# Shaping a nanobody against ribonuclease VapC

A helix-borne phenylalanine is the lone aromatic residue in this site on ribonuclease VapC from Actinomycetota, with aliphatic and charged side chains around it. The binder is a 119-residue nanobody. All structures and binding outcomes here come from computation, and none from measurement.

Target sequence: MTDGRALVVDTSAAIAVLTGEDGAEWLVRTLALADRRYISAASYVELGIVIESRLGPVGTGTAMRFTRDAEIDVVPVEPGVAERALEGWRRFGKGRHPAALNYADCFTYALAVESSLPILCVGNDFARTDVDVLSPD

Starting nanobody, numbered sequentially rather than by an antibody scheme: QVQLVESGGGLVQPGGSLRLSCAASGFTLSDYIMYWVRQAPGKGPEWLSHMYDELNVIKYTDSVKGRFTISRDNAKNTLYLQMNSLKPDDTAVYYCVAFGYSRGIKLYWGQGTQVTVSS

This is the structural model for those sequences.
Amino acid sequence: MTDGRALVVDTSAAIAVLTGEDGAEWLVRTLALADRRYISAASYVELGIVIESRLGPVGTGTAMRFTRDAEIDVVPVEPGVAERALEGWRRFGKGRHPAALNYADCFTYALAVESSLPILCVGNDFARTDVDVLSPD
Amino acid sequence: QVQLVESGGGLVQPGGSLRLSCAASGFTLSDYIMYWVRQAPGKGPEWLSHMYDELNVIKYTDSVKGRFTISRDNAKNTLYLQMNSLKPDDTAVYYCVAFGYSRGIKLYWGQGTQVTVSS
């Protein structure tokens, strides 16, 4: 078994890389150093929605190819993971806690908790929870 | 085998111009996120500009915005950095960097080319 760095990719990090937002170069380097990368299926959908809203269907195709070709594993949301996401919302959700996790954030959170992996992200929301964070901020 | 080879550096007076080239082989430049990065003596790397053709994204850091222009020639598989209104603070080794993900995520660095701006 190869020891290596593994991480969970939040939608915010993927958007920043694909659209060239501030911190994109740090995120790219961090992605490159990782051996394994995971994204929740819920965050994968959010990525597609955001990119298509900004750039049209060409952007959606690019986002999906990026995920596949960069070997970011899309992790399905099983019922147990969904329950953990709801628990994450109860503890850290928007309107309930300064972390203010939105719907998709809760699935990234659940995946990170279940896998004991850090979240690659932009912003401070996940840093205000109990999971490890990799962020240019 | 991926290679990035920079050229076009040299000595130039303040206010002058240079055009850097980055010849790419082993991948199609337009399919990847391309960067220009510089490293001045005693300083950390500064990521100046990037280009992602597929999404029509071009970005610059504030220190070079308006003076530097990133561009490409797909027929030659070559990235360019046009540098105008050069200042002594622009003195650095300039690198071309590619973010490749077609067979997993990789960062490819060129060897660098020296730019020296002095009167």
């Amino acid at each position: 078994m190869t020891d290596g760095r593994a991480l969970v990719v939040d939608t915010s990090a993927a958007i920043a890389v694909l659209t060239g937002e501030d911190g994109a170069e740090w995120l790219v380097r961090t992605l490159a150093l990782a051996d394994r990368r995971y994204i929740s299926a819920a965050s994968y959908v959010e990525l597609g929605i955001v990119i298509e809203s900004r750039l049209g269907p060409v952007g959606t195709g690019t986002a999906m190819r990026f995920t596949r070709d960069a070997e970011i594993d899309v992790v399905p949301v099983e019922p147990g993971v969904a329950e953990r996401a709801l628990e994450g919302w109860r503890r850290f959700g928007k309107g309930r806690h300064p972390a203010a996790l939105n719907y998709a954030d809760c699935f990234t959170y659940a995946l990170a908790v279940e896998s004991s992996l850090p979240i690659l992200c932009v912003g401070n929301d996940f840093a205000r929870t109990d999971v490890d964070v990799l962020s240019p901020d | 085998q991926v290679q990035l080879v920079e050229s076009g550096g040299g000595l130039v007076q303040p206010g002058g111009s240079l055009r850097l080239s980055c010849a790419a082989s082993g991948f199609t430049l337009s399919d990847y996120i391309m960067y220009w990065v510089r490293q001045a003596p005693g300083k950390g790397p500064e990521w100046l500009s990037h280009m992602y053709d597929e999404l029509n994204v071009i970005k610059y850091t504030d220190s070079v915005k308006g003076r530097f222009t990133i561009s490409r020639d797909n027929a030659k598989n070559t990235l360019y950095l046009q540098m105008n209104s050069l200042k002594p603070d622009d003195t650095a080794v300039y690198y071309c960097v590619a973010f490749g993900y077609s067979r997993g995520i990789k960062l490819y660095w060129g060897q660098g080319t020296q730019v020296t701006v002095s009167s």

At the outset, the binder's CDR3 lies against that phenylalanine, target Phe66, while CDR2 meets target Leu18, Thr62 and Arg65. Each design mutates the baseline, the best nanobody so far.

## His50 to Glu, Val57 to Leu, Gly104 to His

What follows from changing two loops together?

Prediction: The design comes out far behind, with no reliable pose. In the baseline, His50 rests on target Gly20, Val57 grazes target Thr19, and Gly104 forms a backbone hydrogen bond with target Asp69. The new charge or added bulk may fit poorly, but their effects cannot be separated.

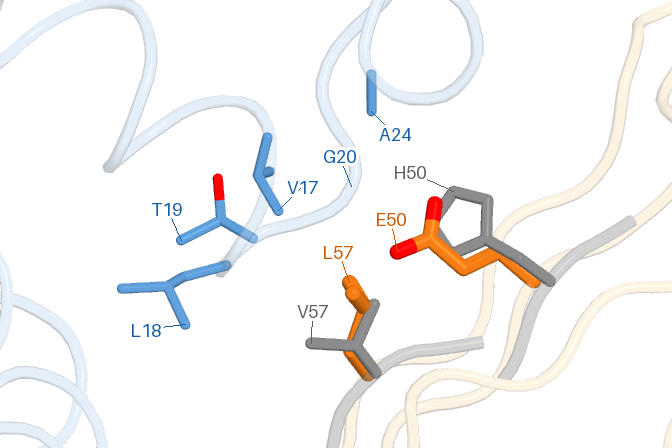
His50 to Glu and Val57 to Leu near target Thr19 and Gly20, with old side chains gray, new ones orange and target residues blue. Each close-up shows one of several predicted models, with close polar atoms joined by dashes; a bond that most other predictions lack is treated as absent in the text.

## Glu54 to Lys, Tyr101 to Asn

How does a charge reversal fare alongside the removal of a ring?

Prediction: It falls far behind and cannot be placed confidently. Glu54 hydrogen-bonds to target Thr62 and forms a salt bridge with target Arg65, which lysine would likely repel. Asparagine also offers little to replace Tyr101's packing on target Phe66, Asp69 and Ala70.

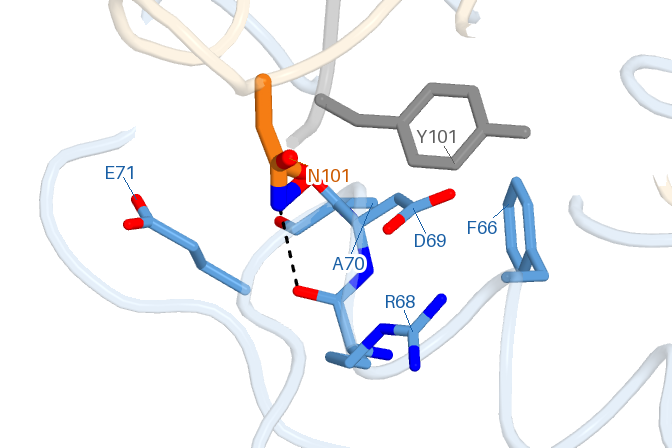
Tyr101 to Asn beside target Phe66, Asp69 and Ala70.

## Tyr101 to Phe, Ile105 to Ala, Leu107 to Glu

What comes of these CDR3 mutations?

Prediction: The baseline stays far ahead, and the new pose is uncertain. Phenylalanine keeps the ring at 101, while alanine shortens a side chain touching target Leu31, Ala32, Arg37 and Ala70. Glutamate puts a charge where Leu107 meets target Val28 and Arg29, a plausible but untested cause.

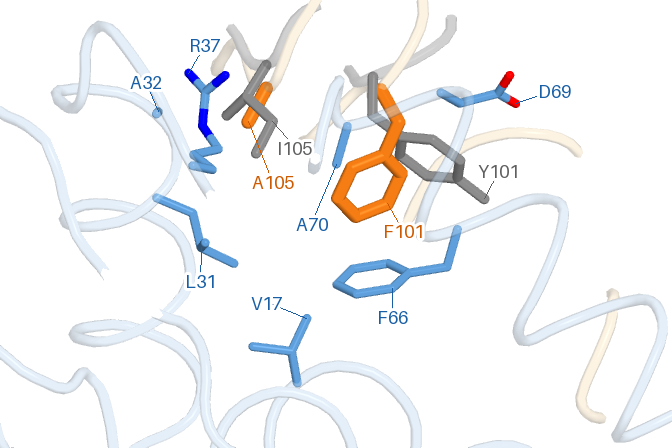
Tyr101 to Phe and Ile105 to Ala near target Leu31, Arg37 and Phe66.

## Tyr35 to Phe, Tyr101 to Ala

What happens when both tyrosines are trimmed?

Prediction: This design comes out clearly behind, without a dependable pose. Tyr35, in CDR1, only brushes target Val28 and loses just a hydroxyl. Position 101 loses the whole ring that covers target Phe66, making it the likelier cause.

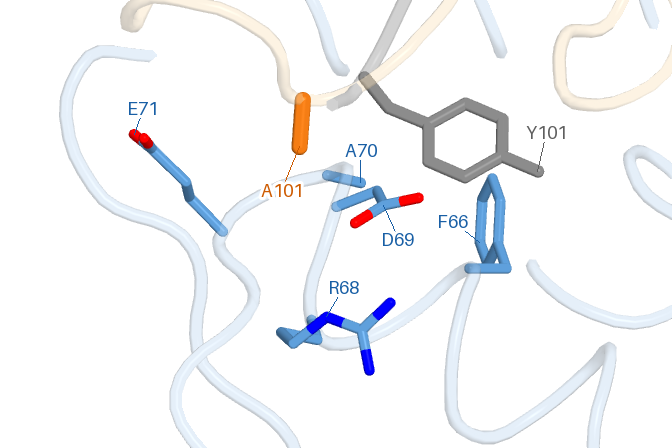
Tyr101 to Ala facing target Phe66, Asp69 and Ala70.

## Glu54 to Arg, Val57 to Thr, Phe99 to Leu

How does the interface take this combination?

Prediction: It lands far behind, its placement unresolved. Arginine would face target Arg65 with a like charge, and leucine has less surface than Phe99 to lay on target Val17, Val28 and Phe66. Threonine adds polarity near target Thr19. Any could contribute.

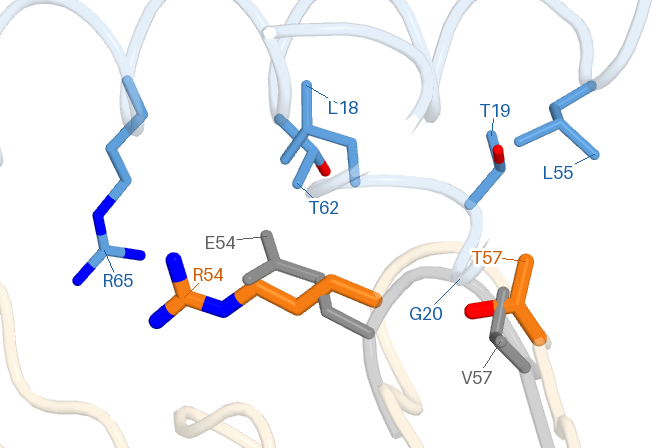
Glu54 to Arg and Val57 to Thr near target Thr19, Thr62 and Arg65.

## Ser102 to His, Ile105 to Met

What does CDR3 make of an imidazole and a flexible chain?

Prediction: The pair comes out far behind, and no convincing pose emerges. Ser102 only skims target Asp69, while Ile105 sits against target Leu31 and Ala32. Longer side chains may crowd this stretch, though neither is tested alone.

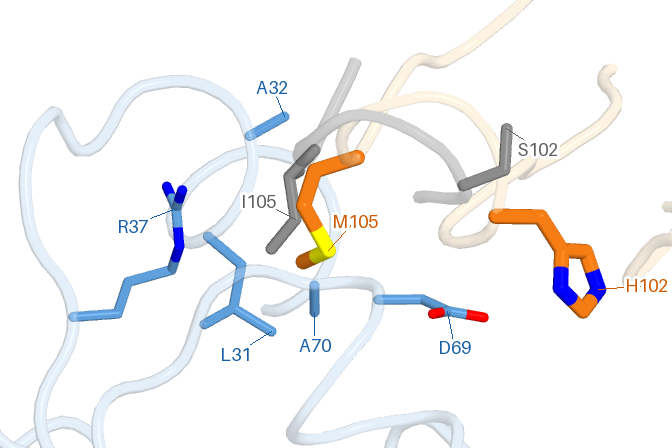
Ser102 to His and Ile105 to Met near target Leu31, Ala32 and Asp69.

## Lys59 to Leu, Phe99 to Ile, Tyr101 to Ile

How do aliphatic replacements compare?

Prediction: They finish clearly behind, with the pose in doubt. Lys59 has little contact with target Thr19, but Phe99 and Tyr101 both pack on target Phe66. Branched chains probably cover it less well than flat rings.

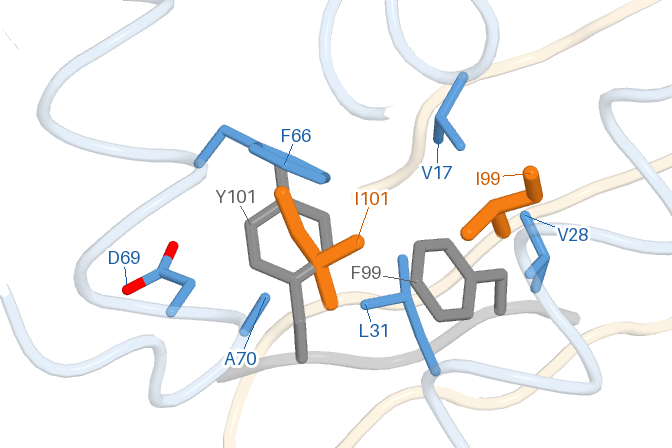
Phe99 to Ile and Tyr101 to Ile around target Val28, Phe66 and Ala70.

## Gly104 to Arg

What does a long, positive side chain do here?

Prediction: The design comes out about level, and the baseline is kept. Gly104's backbone hydrogen bond to target Asp69 disappears, and arginine finds no lasting partner despite nearby acids. That bond appears dispensable in this setting.

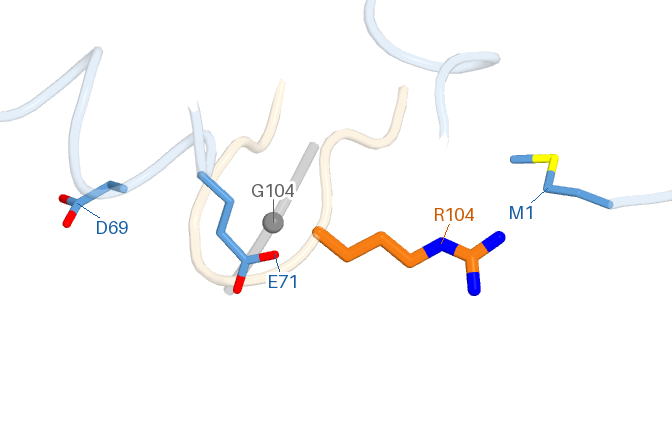
Gly104 to Arg with target Asp69 and Glu71.

## Tyr52 to Asn, Tyr101 to Leu

What if each of these loops gives up a ring?

Prediction: The result is far behind and lacks a trustworthy pose. Tyr52 packs on target Thr62, and Tyr101 on target Phe66, Asp69 and Ala70. The smaller replacements may leave both patches poorly covered.

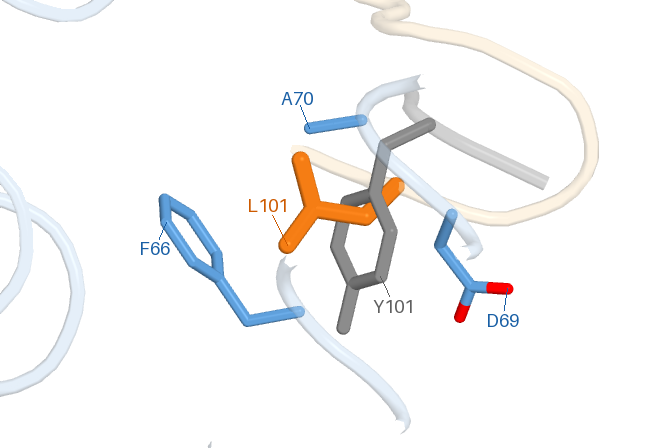
Tyr101 to Leu beside target Phe66, Asp69 and Ala70.

## Asp53 to Gly, Val57 to Thr

How much do these peripheral CDR2 positions matter?

Prediction: The design drops far behind, with no settled pose. Asp53 has no steady target contact and Val57 merely grazes target Thr19, so contacts do not explain the result. Glycine might loosen the loop.

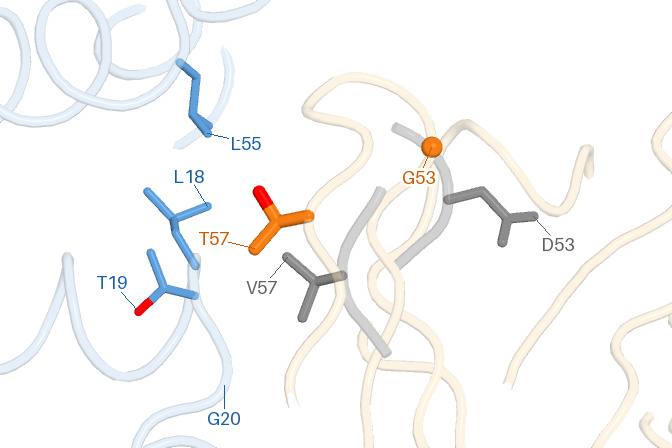
Asp53 to Gly and Val57 to Thr near target Leu18, Thr19 and Gly20.

## Tyr101 to Trp, Ile105 to Ala

What happens when one side chain grows and another shrinks?

Prediction: This design comes out far ahead and becomes the baseline. Trp101 still packs on target Phe66, Asp69 and Ala70, though tyrosine's backbone hydrogen bond to Ala70 is gone. Ala105 retains only target Leu31, and binder Tyr35 gains contact with target Glu25. The broader ring may cover the patch better while alanine makes room, but neither earns the credit alone.

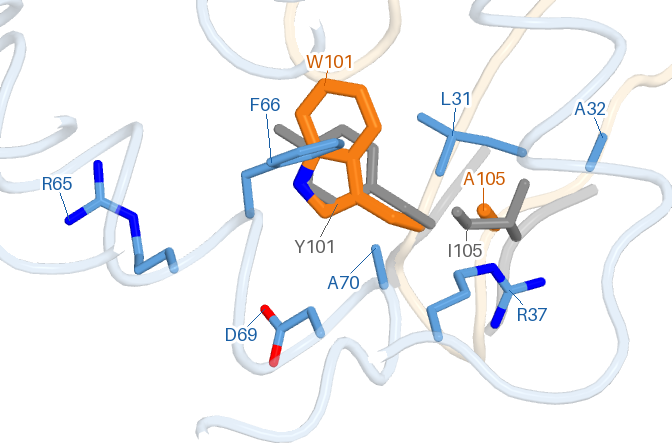
Tyr101 to Trp and Ile105 to Ala among target Leu31, Phe66, Asp69 and Ala70.

## Ser102 to Gly

What is the effect of removing this small side chain?

Prediction: Glycine puts the design far behind. Like serine, it only skims target Asp69, yet binder Tyr35 loses its packing on target Glu25. Extra flexibility in CDR3 may shift how the nanobody sits.

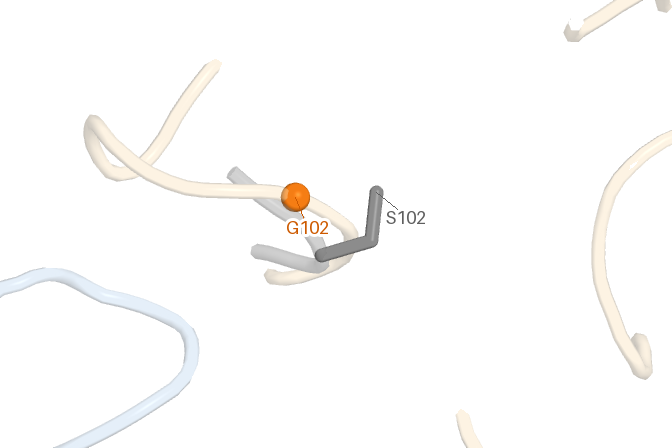
Ser102 to Gly, with no target residue close enough to draw.

## Ser102 to Asp

And what does an acid do at the same position?

Prediction: The two run about even, so Ser102 stays. Aspartate gives up the faint contact with target Asp69 and makes no steady new one. Position 102 may matter more for loop shape than for touching the target.

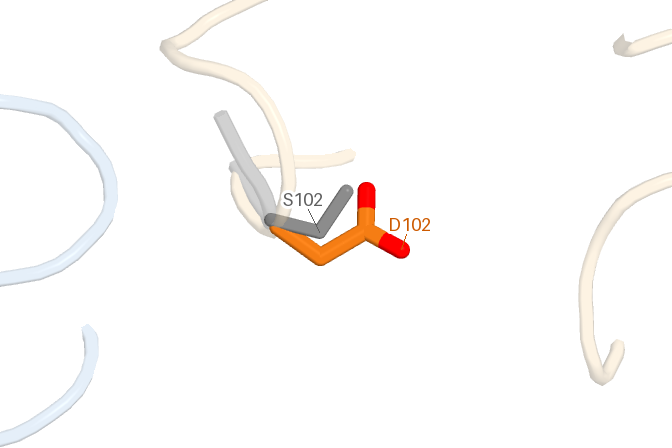
Ser102 to Asp, with no target residue close enough to draw.

## Gly104 to Leu, Ala105 to Ile

How does added hydrophobic bulk suit this stretch?

Prediction: It comes out far behind, and the pose becomes unreliable. In the baseline, Gly104 bonds to target Asp69 through the backbone and Ala105 touches target Leu31. Since 104 earlier tolerated arginine and 105 began as isoleucine, any crowding may depend on Trp101 being present.

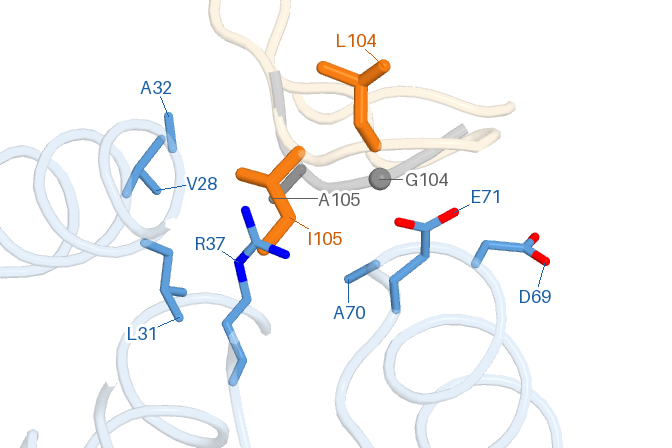
Gly104 to Leu and Ala105 to Ile near target Leu31, Arg37 and Asp69.

## Leu29 to Ile, Tyr52 to Phe, Arg103 to Gly

What results from a mutation in each CDR?

Prediction: The design moves clearly ahead, and all three mutations carry forward. Phe52 keeps target Thr62 and adds target Leu18, a nonpolar neighbor suited to a ring without a hydroxyl. Position 29 still has no steady target contact, and 103 still only brushes target Asp69 and Glu71. Phe52 offers the most visible explanation, but is not isolated.

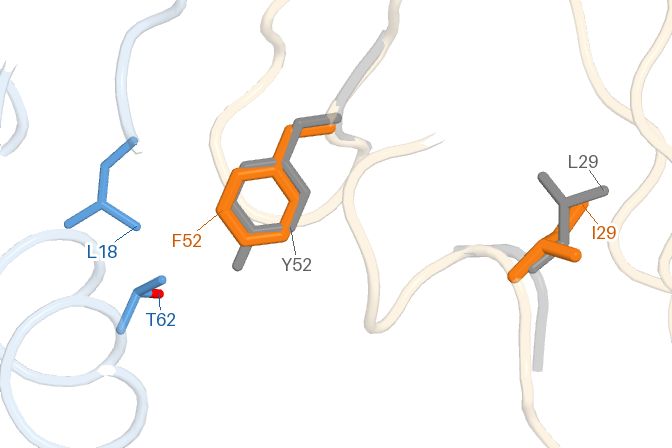
Tyr52 to Phe and Leu29 to Ile, with target Leu18 and Thr62.

## Tyr35 to Pro, Glu54 to Asp

How do a proline and a shorter acid fare?

Prediction: Together they fall far behind, leaving no credible pose. Proline removes the ring on target Glu25 and may distort the binder's backbone. Aspartate keeps Glu54's charge but may not reach target Thr62 and Arg65.

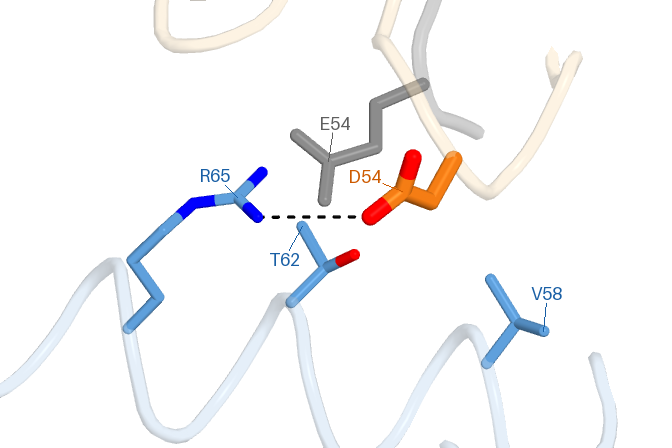
Glu54 to Asp near target Thr62 and Arg65.

## Phe52 to Trp, Ser102 to Asn, Leu107 to Pro

What follows from a larger CDR2 ring and an altered CDR3?

Prediction: The baseline remains far ahead of this design, whose placement is uncertain. Tryptophan may overfill Phe52's space by target Leu18 and Thr62. Proline could bend CDR3 where Leu107 meets target Val28, Arg29 and Ala32. Asparagine's share, near target Asp69, is unknown.

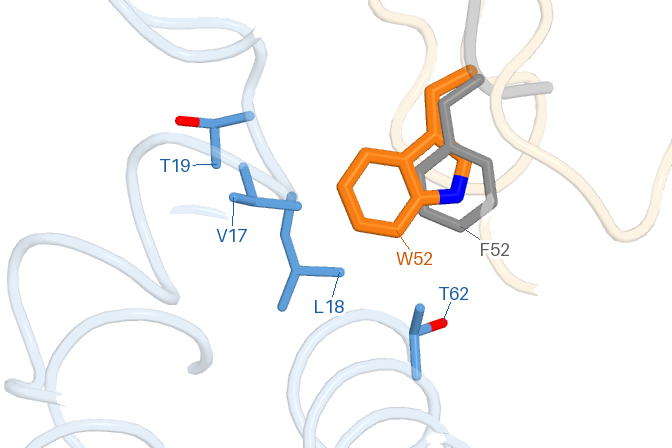
Phe52 to Trp near target Leu18 and Thr62, with the variant laid onto the earlier design's pose.

## Tyr35 to Phe

What does removing this hydroxyl do on its own?

Prediction: The design comes out clearly ahead and is kept. Phe35 holds target Glu25 and adds target Val28, which binder Leu107 gives up. A nonpolar ring tip probably suits that valine better. This strengthens the suspicion that alanine at 101 caused the earlier setback involving Phe35.

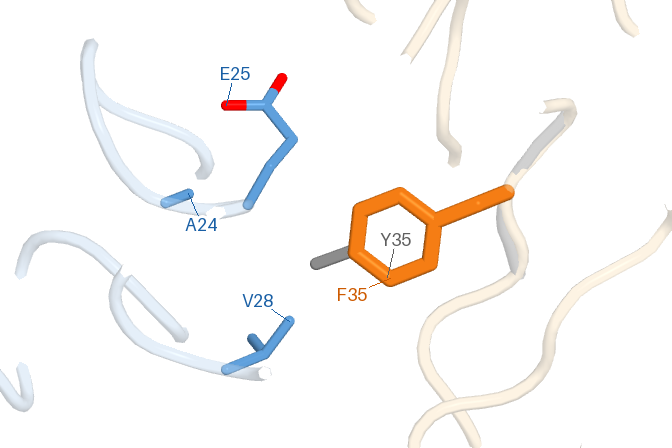
Tyr35 to Phe beside target Ala24, Glu25 and Val28.

## What this target wants

The best design overall carries Ile29, Phe35, Phe52, Trp101, Gly103 and Ala105. It comes out far ahead of the start in the prediction, with a confidently modelled interface.

Final nanobody: QVQLVESGGGLVQPGGSLRLSCAASGFTISDYIMFWVRQAPGKGPEWLSHMFDELNVIKYTDSVKGRFTISRDNAKNTLYLQMNSLKPDDTAVYYCVAFGWSGGAKLYWGQGTQVTVSS

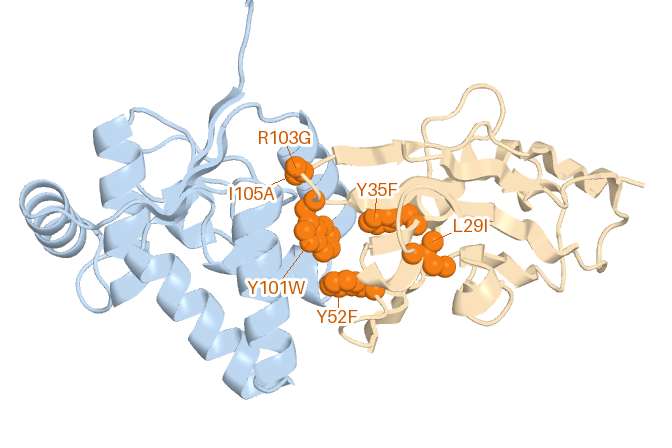
The final complex, with the target pale blue, the binder pale orange and side chains that differ from the start as orange spheres.

The predictions favor aromatic cover for the target's hydrophobic surface. Binder Phe99 lies on target Val28, Leu31 and Phe66, and Trp101 on target Phe66, Asp69 and Ala70, with a small Ala105 nearby. Phenylalanine suits binder position 35, against target Glu25 and Val28, and position 52, against target Leu18 and Thr62. Binder Leu55 and Leu107 supply further nonpolar packing.

For polar contacts, the predictions favor keeping binder Glu54 opposite target Thr62 and Arg65. Binder Gly103 and Gly104 form backbone hydrogen bonds with target Asp69, although 104 accepts arginine in the starting design.

The clearest thing to avoid is glycine at binder position 102. Designs also fall behind with nonaromatic residues at 99 or 101, a positive or shorter side chain at 54, or proline at 35 or 107, though these mutations always come with others, so their individual costs remain inferred.